Scientist: The target is the glycine--tRNA ligase subunit beta from Caulobacteraceae, possibly just one domain of it.

Target sequence: MPQLLLELLSEEIPARMQQQAGRDLERLMLDRLAEQGLLPEATKAFAGPRRLTFVAEGLPVAQADRSEERKGPRASAPEQALQGFLRSTGLTREQLTERDGVFFATLHRPGRPTAEIVAEIVPAVVRAFPWPKSMRSGAGSLRWVRPLRRILCTFDGEVAPFEIDGLASGDMTEGHRFQGSRGVPVRTPDF

Starting minibinder: SRRARRALRELERFMERVARDREERLYRLIRRIIERYMERYGVPDEDFIRRLARLARRYAERR

This is the structural model for those sequences.
């Protein structure tokens, strides 16, 4: 099942706020994914001094398709009513069904890809993120300056493309998260 | 359908357990997820309920 990986690198997060920020990120992301019908099998979040990480395991690759039934005219209705209904639904007469003397249309709405939805969700979560104000008195420069330095966002191994205030998402890996079997990669810090 | 009625009963039993555990944030989250799903797709199927139950257990284990 595909994985969503989100990592937000930013200015220093006070140590006392890190756990709550991780929980807030996880809650907001899950909430927004669920609103779109995308329920993961598991989530987790991590917080460090300059980053928040959200992982969703086992997300669907797309929303489930929807079917919508729309009631049409009676079979005995004037032909103009039927033609109007066909125009409004984009269907042909043979695609309609009839029950109790009434035509019905079944409209199929394909689900949107998860990566597209993620690209909409992440900016919304970042913009709505509930940073406490009491710990930032006199430090307004960190709040009004872009707090994010880098955004990693991948779904099923590919970048979910979006921008937040001109900062594009990418697939840059943090070496402290991975150590290869042939030898531990020597990582140069990105900042 | 019979499958849908069974799914609704499973969902009701699950929600009663969540309510008894007094995890108010978890209950509100689960209820919101169910409401959003039902607005889009109608009665949840067994797969959705299983995924939701697994997710809820993981959250409960972290309290």
């Amino acid at each position: 099942m595909p994985q969503l990986l989100l990592e937000l690198l930013s200015e220093e997060i006070p140590a006392r706020m890190q756990q709550q920020a991780g929980r807030d990120l996880e809650r907001l992301m899950l909430d927004r994914l669920a609103e779109q019908g995308l329920l993961p099998e598991a989530t987790k979040a991590f917080a460090g001094p300059r980053r928040l990480t959200f992982v969703a395991e086992g997300l669907p690759v797309a929303q489930a398709d929807r079917s919508e039934e729309r009631k049409g005219p009676r079979a005995s209705a004037p032909e103009q009513a039927l033609q109007g209904f066909l125009r409004s639904t984009g269907l042909t007469r043979e695609q309609l069904t009839e029950r109790d003397g009434v035509f019905f249309a079944t409209l199929h709405r394909p689900g949107r890809p998860t990566a597209e939805i993620v690209a909409e969700i992440v900016p919304a979560v970042v913009r709505a993120f509930p940073w406490p104000k009491s710990m930032r008195s006199g430090a307004g420069s960190l709040r009004w300056v872009r707090p994010l330095r880098r955004i990693l966002c991948t779904f099923d191994g590919e970048v979910a493309p979006f921008e937040i205030d001109g900062l594009a998402s990418g697939d840059m890996t943090e070496g402290h998260r991975f150590q290869g079997s042939r030898g531990v990669p020597v990582r140069t810090p990105d900042f | 359908s019979r499958r849908a009625r069974r799914a609704l009963r499973e969902l009701e039993r699950f929600m009663e357990r969540v309510a008894r555990d007094r995890e108010e944030r978890l209950y509100r989250l689960i209820r919101r997820i169910i409401e959003r799903y039902m607005e889009r797709y109608g009665v949840p199927d067994e797969d959705f309920i299983r995924r939701l139950a697994r997710l809820a257990r993981r959250y409960a284990e972290r309290r």

All structures and outcomes here are computed, and none is measured.

What does A53L do, in the binder's third helix?

Colleague: A53 has no lasting contact with the target. With leucine, predicted affinity rises, and this variant becomes the reference. L53 makes no steady contact either, so the interface does not explain the gain. The larger side chain may help the binder's own helices fit together.

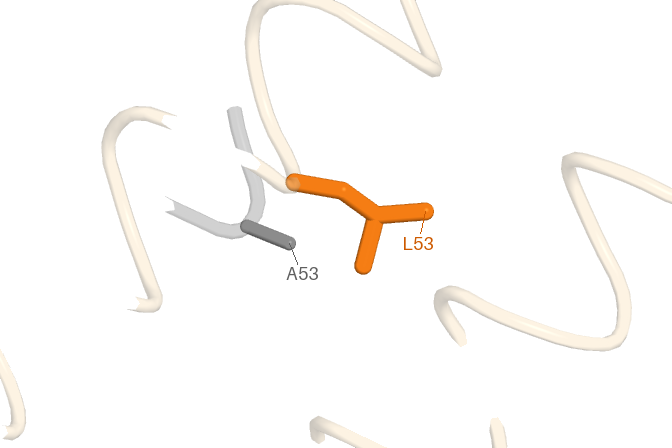
A53L has no target residue near enough to draw; in the close-ups, the old side chain is gray, the new one orange and target residues blue. Only one of the repeated predictions is pictured each time, with dashes for its possible hydrogen bonds; the text counts only contacts that most of the models share.

Scientist: Next door, R54 forms a salt bridge with the target's E41. What about R54N?

Colleague: Predicted affinity holds steady, so the reference keeps arginine. The short, neutral asparagine loses the bridge and finds no other partner. That charge pair probably contributes little, as is common when water competes for both charges.

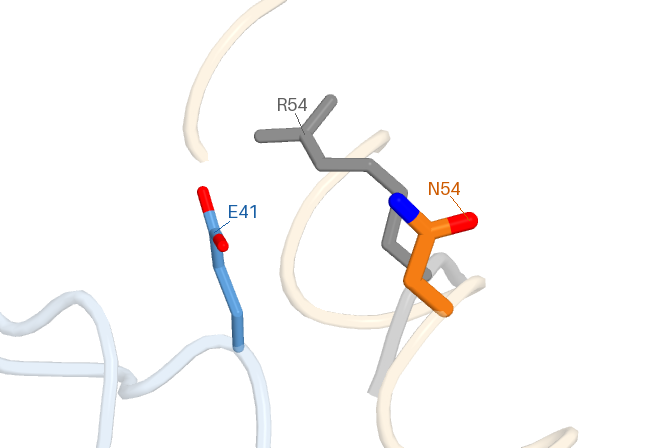
R54N is shown with the target's E41.

Scientist: Earlier in that helix, F48 rests against L39 in a target loop. How does F48L fare?

Colleague: It brings a predicted loss and is dropped. Leucine still touches L39, and the binder's R62 gains a hydrogen bond to the backbone of target T43. Even so, the smaller side chain may cover L39 less well than a broad ring does.

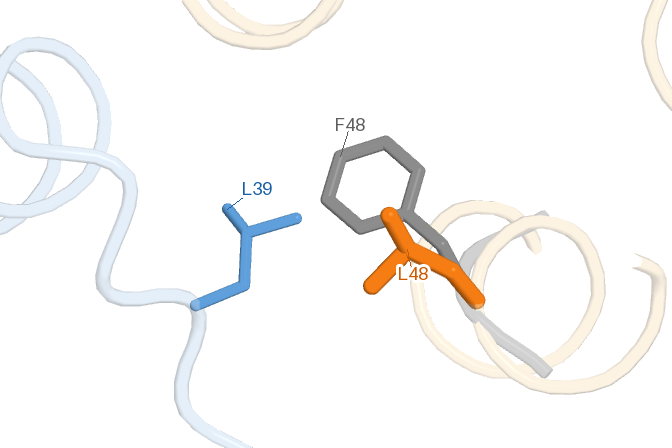
F48L is shown with target L39, the old binder overlaid on the new pose.

Scientist: In the binder's second helix, R40 lies against the target's Q36. What happens with R40K?

Colleague: There is no real change in predicted affinity, and R40 stays. Lysine leans on the target's E35 instead. Both side chains are long, flexible and positive, which may make them interchangeable here.

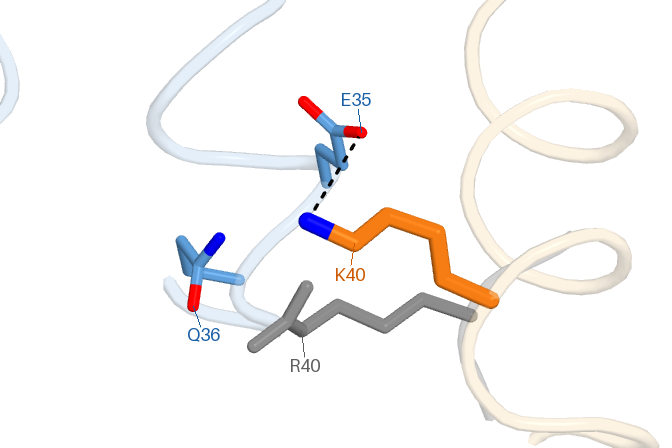
R40K is shown with the target's E35 and Q36.

Scientist: Back at the ring that meets target L39, what does F48W do?

Colleague: Predicted affinity is about the same, so phenylalanine remains. Tryptophan keeps the L39 contact, and the bond from binder R62 to target T43 appears again. Together with the leucine result, this suggests that the spot favors an aromatic ring but gains nothing from a bigger one.

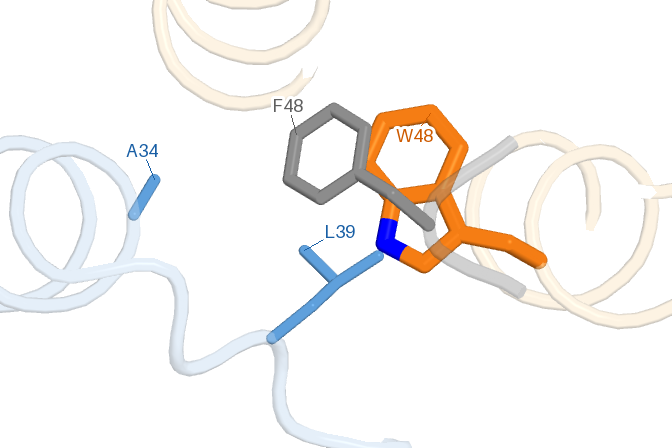
F48W is shown with the target's A34 and L39.

Scientist: And R40N, replacing the arginine beside target Q36?

Colleague: That gives a large predicted gain and becomes the reference. N40 hydrogen-bonds to the backbone of target E35, near the end of a helix. The binder's R36 now reaches target A34 and its Y41 meets target G37, although its I33 leaves A34 and its E39 approaches the like-charged E35. I infer that a short, neutral amide fits this helix end better than either long, positive side chain.

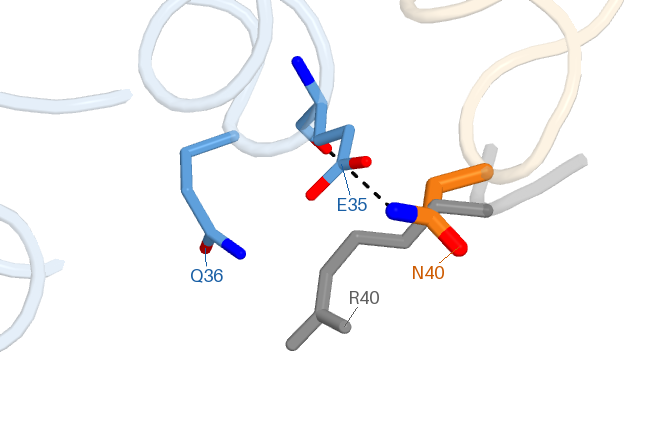
R40N is shown with the target's E35 and Q36.

Scientist: The binder's R36 lies across D31, A34 and E35 on that target helix. What comes of R36W?

Colleague: Predicted affinity falls sharply, and the edit is discarded. The binder shifts, with tryptophan landing on the target's Q36, G37 and Q63. Binder R32 loses its salt bridge to target D31, and binder R25 takes over that partner. The rigid, bulky ring probably cannot fit where arginine lay.

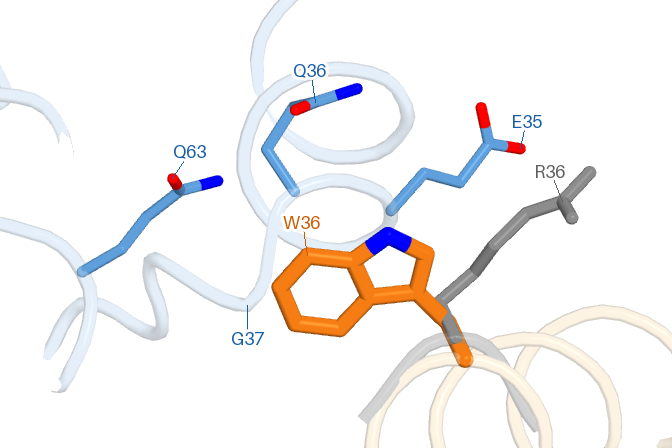
R36W is shown with target E35, Q36, G37 and Q63, the old binder overlaid on the new pose.

Scientist: The binder's Y41 touches target Q36, G37 and R66, and hydrogen-bonds to Q63 and the Q36 backbone. How about Y41W?

Colleague: The result is neither a predicted gain nor a loss, so tyrosine stays. Tryptophan covers the same residues plus Q63, and bonds to the target's E35 backbone instead. This patch seems to accept either ring.

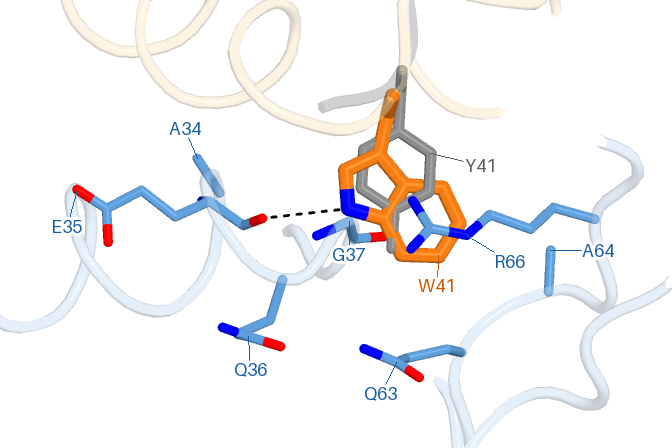
Y41W is shown with the target's A34, E35, Q36, G37, Q63, A64 and R66.

Scientist: L29, in the binder's second helix, only grazes the target's L30. What does L29I change?

Colleague: Predicted affinity hardly moves, and leucine is kept. Isoleucine has no steady target contact, while binder Y59 picks up hydrogen bonds to target E26 and T43. Position 29 looks peripheral to the interface.

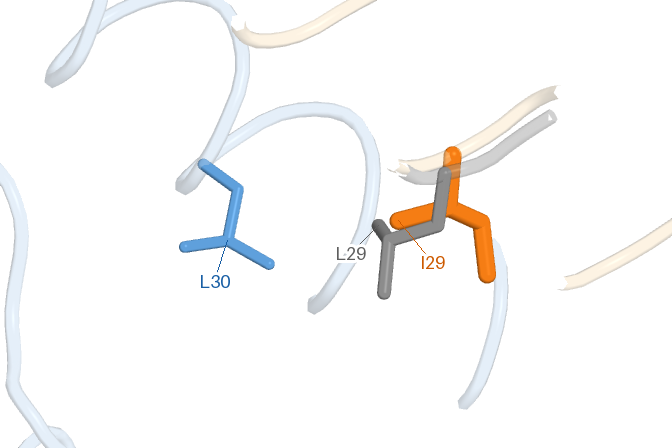
L29I is shown with the target's L30.

Scientist: The binder's R32 forms a salt bridge with target D31 and lies against the like-charged R27. What about reversing its charge with R32E?

Colleague: The predicted loss is large, so R32 stays. Glutamate puts a negative charge beside D31, and binder R36 loses contact with D31 and A34. Binder I33 and L55 gain contacts with target A34 and L30, respectively. Turning attraction to D31 into repulsion likely outweighs those additions and any relief near R27.

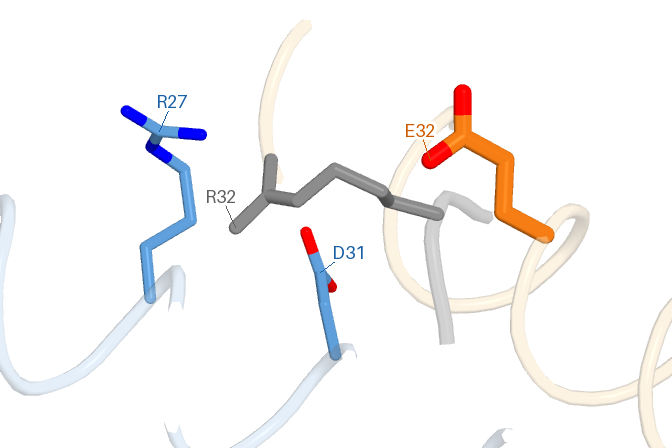
R32E is shown with the target's R27 and D31.

Scientist: Near the binder's C-terminus, R62 has a salt bridge to target E26 and a hydrogen bond to the T43 backbone. How does R62L do?

Colleague: Predicted affinity drops steeply, and the reference is unchanged. Leucine settles against the target's R23, E26 and R27, but can make neither polar bond. The binder moves, and its R32 trades target D31 for E35. Arginine probably anchors this end by linking a target helix to a strand.

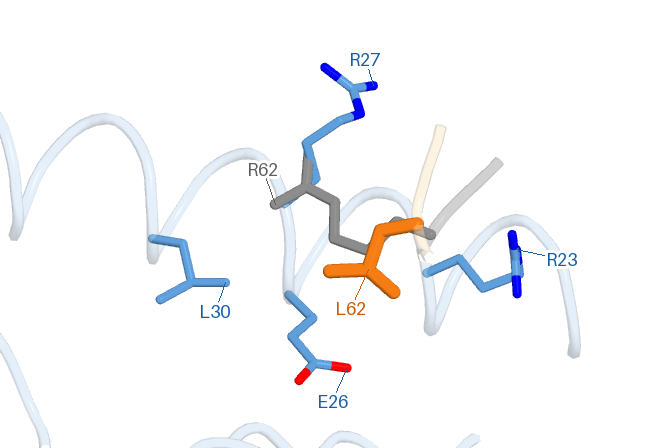
R62L is shown with target R23, E26, R27 and L30, the old binder overlaid on the new pose.

Scientist: In the binder's second helix, I33 touches the target's L39. What happens with I33L?

Colleague: Here there is a predicted gain, and the edit is carried forward. L33 nestles against L30 and A34 on the target helix instead. Leucine branches farther from the backbone, which may suit this nonpolar patch, and it also tends to favor helices more than isoleucine does.

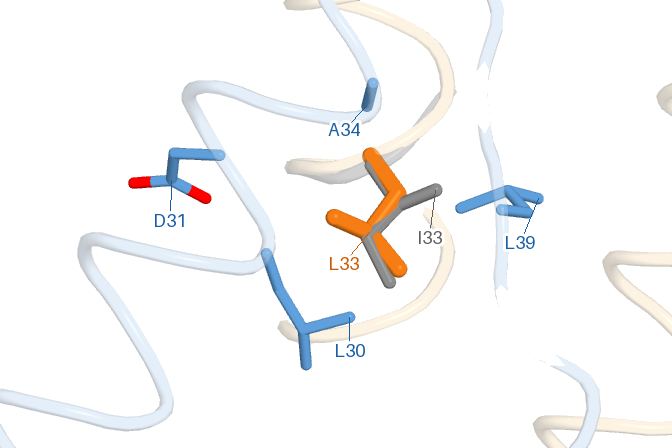
I33L is shown with the target's L30, D31, A34 and L39.

Scientist: D47, in the binder's third helix, has no stable partner on the target. What about D47E?

Colleague: Predicted affinity stays level, and aspartate is retained. Glutamate finds no partner either, so the extra length presumably just extends the same charge into solvent.

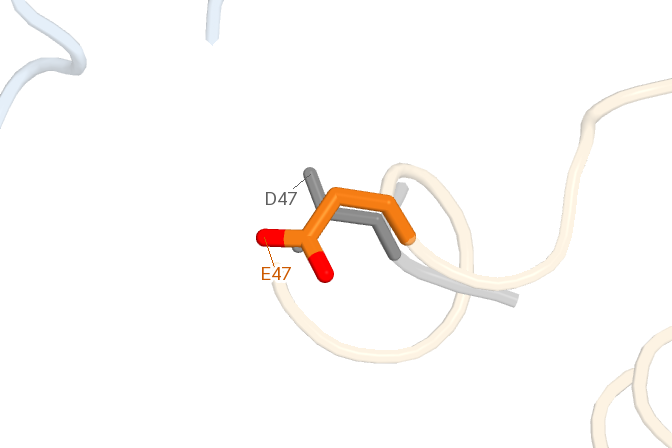
D47E is shown with no target residue near enough to draw.

Scientist: Binder R36 still spans target D31, A34 and E35, now with a salt bridge to E35. What does R36A do?

Colleague: It leaves predicted affinity essentially unchanged, so R36 stays. Alanine touches the same residues without the bridge, and binder E39 is no longer close to target E35. The position apparently sits tight against the target helix, which suggests that tryptophan's problem is its bulk more than the missing charge.

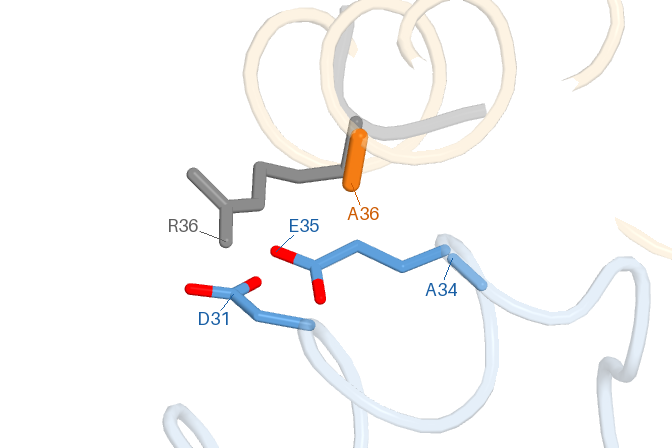
R36A is shown with the target's D31, A34 and E35.

Scientist: Y41F removes the binder hydroxyl at the position that bonds to target Q63 and the Q36 backbone. Does it matter?

Colleague: Predicted affinity is much as before, and tyrosine is kept. Phenylalanine loses those bonds but still covers the target's Q36, G37 and R66. Since all three aromatic residues perform alike, ring contact probably matters more than the hydrogen bonds.

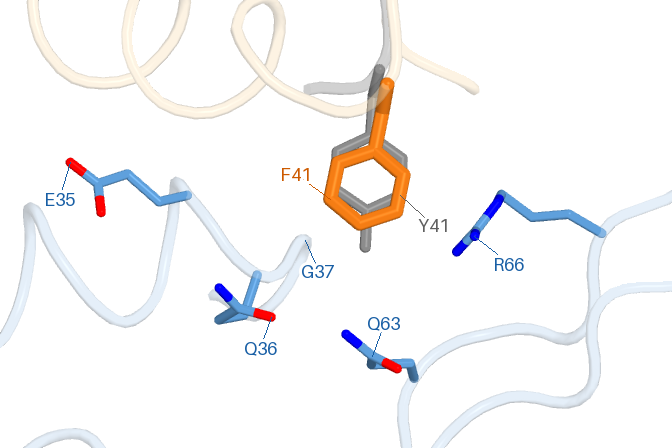
Y41F is shown with the target's E35, Q36, G37, Q63 and R66.

Scientist: Which design comes out best overall?

Colleague: The one carrying I33L+R40N+A53L, a large predicted gain over the start, with a confidently modelled interface.

Final sequence: SRRARRALRELERFMERVARDREERLYRLIRRLIERYMENYGVPDEDFIRRLLRLARRYAERR

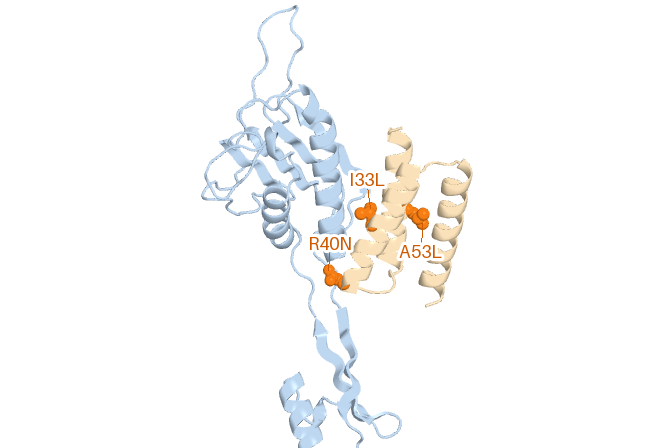
The final complex has the target in pale blue, the binder in pale orange and side chains that differ from the start as orange spheres.

Scientist: So what does this target want from a binder?

Colleague: The predictions favor arginines at binder positions 32 and 62, facing target D31 and E26, and a short, neutral asparagine at 40 for the E35 backbone. For nonpolar contact, they favor leucine at 33 against target L30 and A34, and an aromatic ring at 48 against L39. Any of the tested rings serves at 41, and leucine is preferred to alanine at 53, away from the target. Binder R51, L52 and L55 also line the interface but are untested.

The salt bridges from binder positions 36 and 54 each look dispensable. The predictions argue against a bulky ring at 36, a negative charge at 32, a long positive side chain at 40, and leucine at 48 or 62.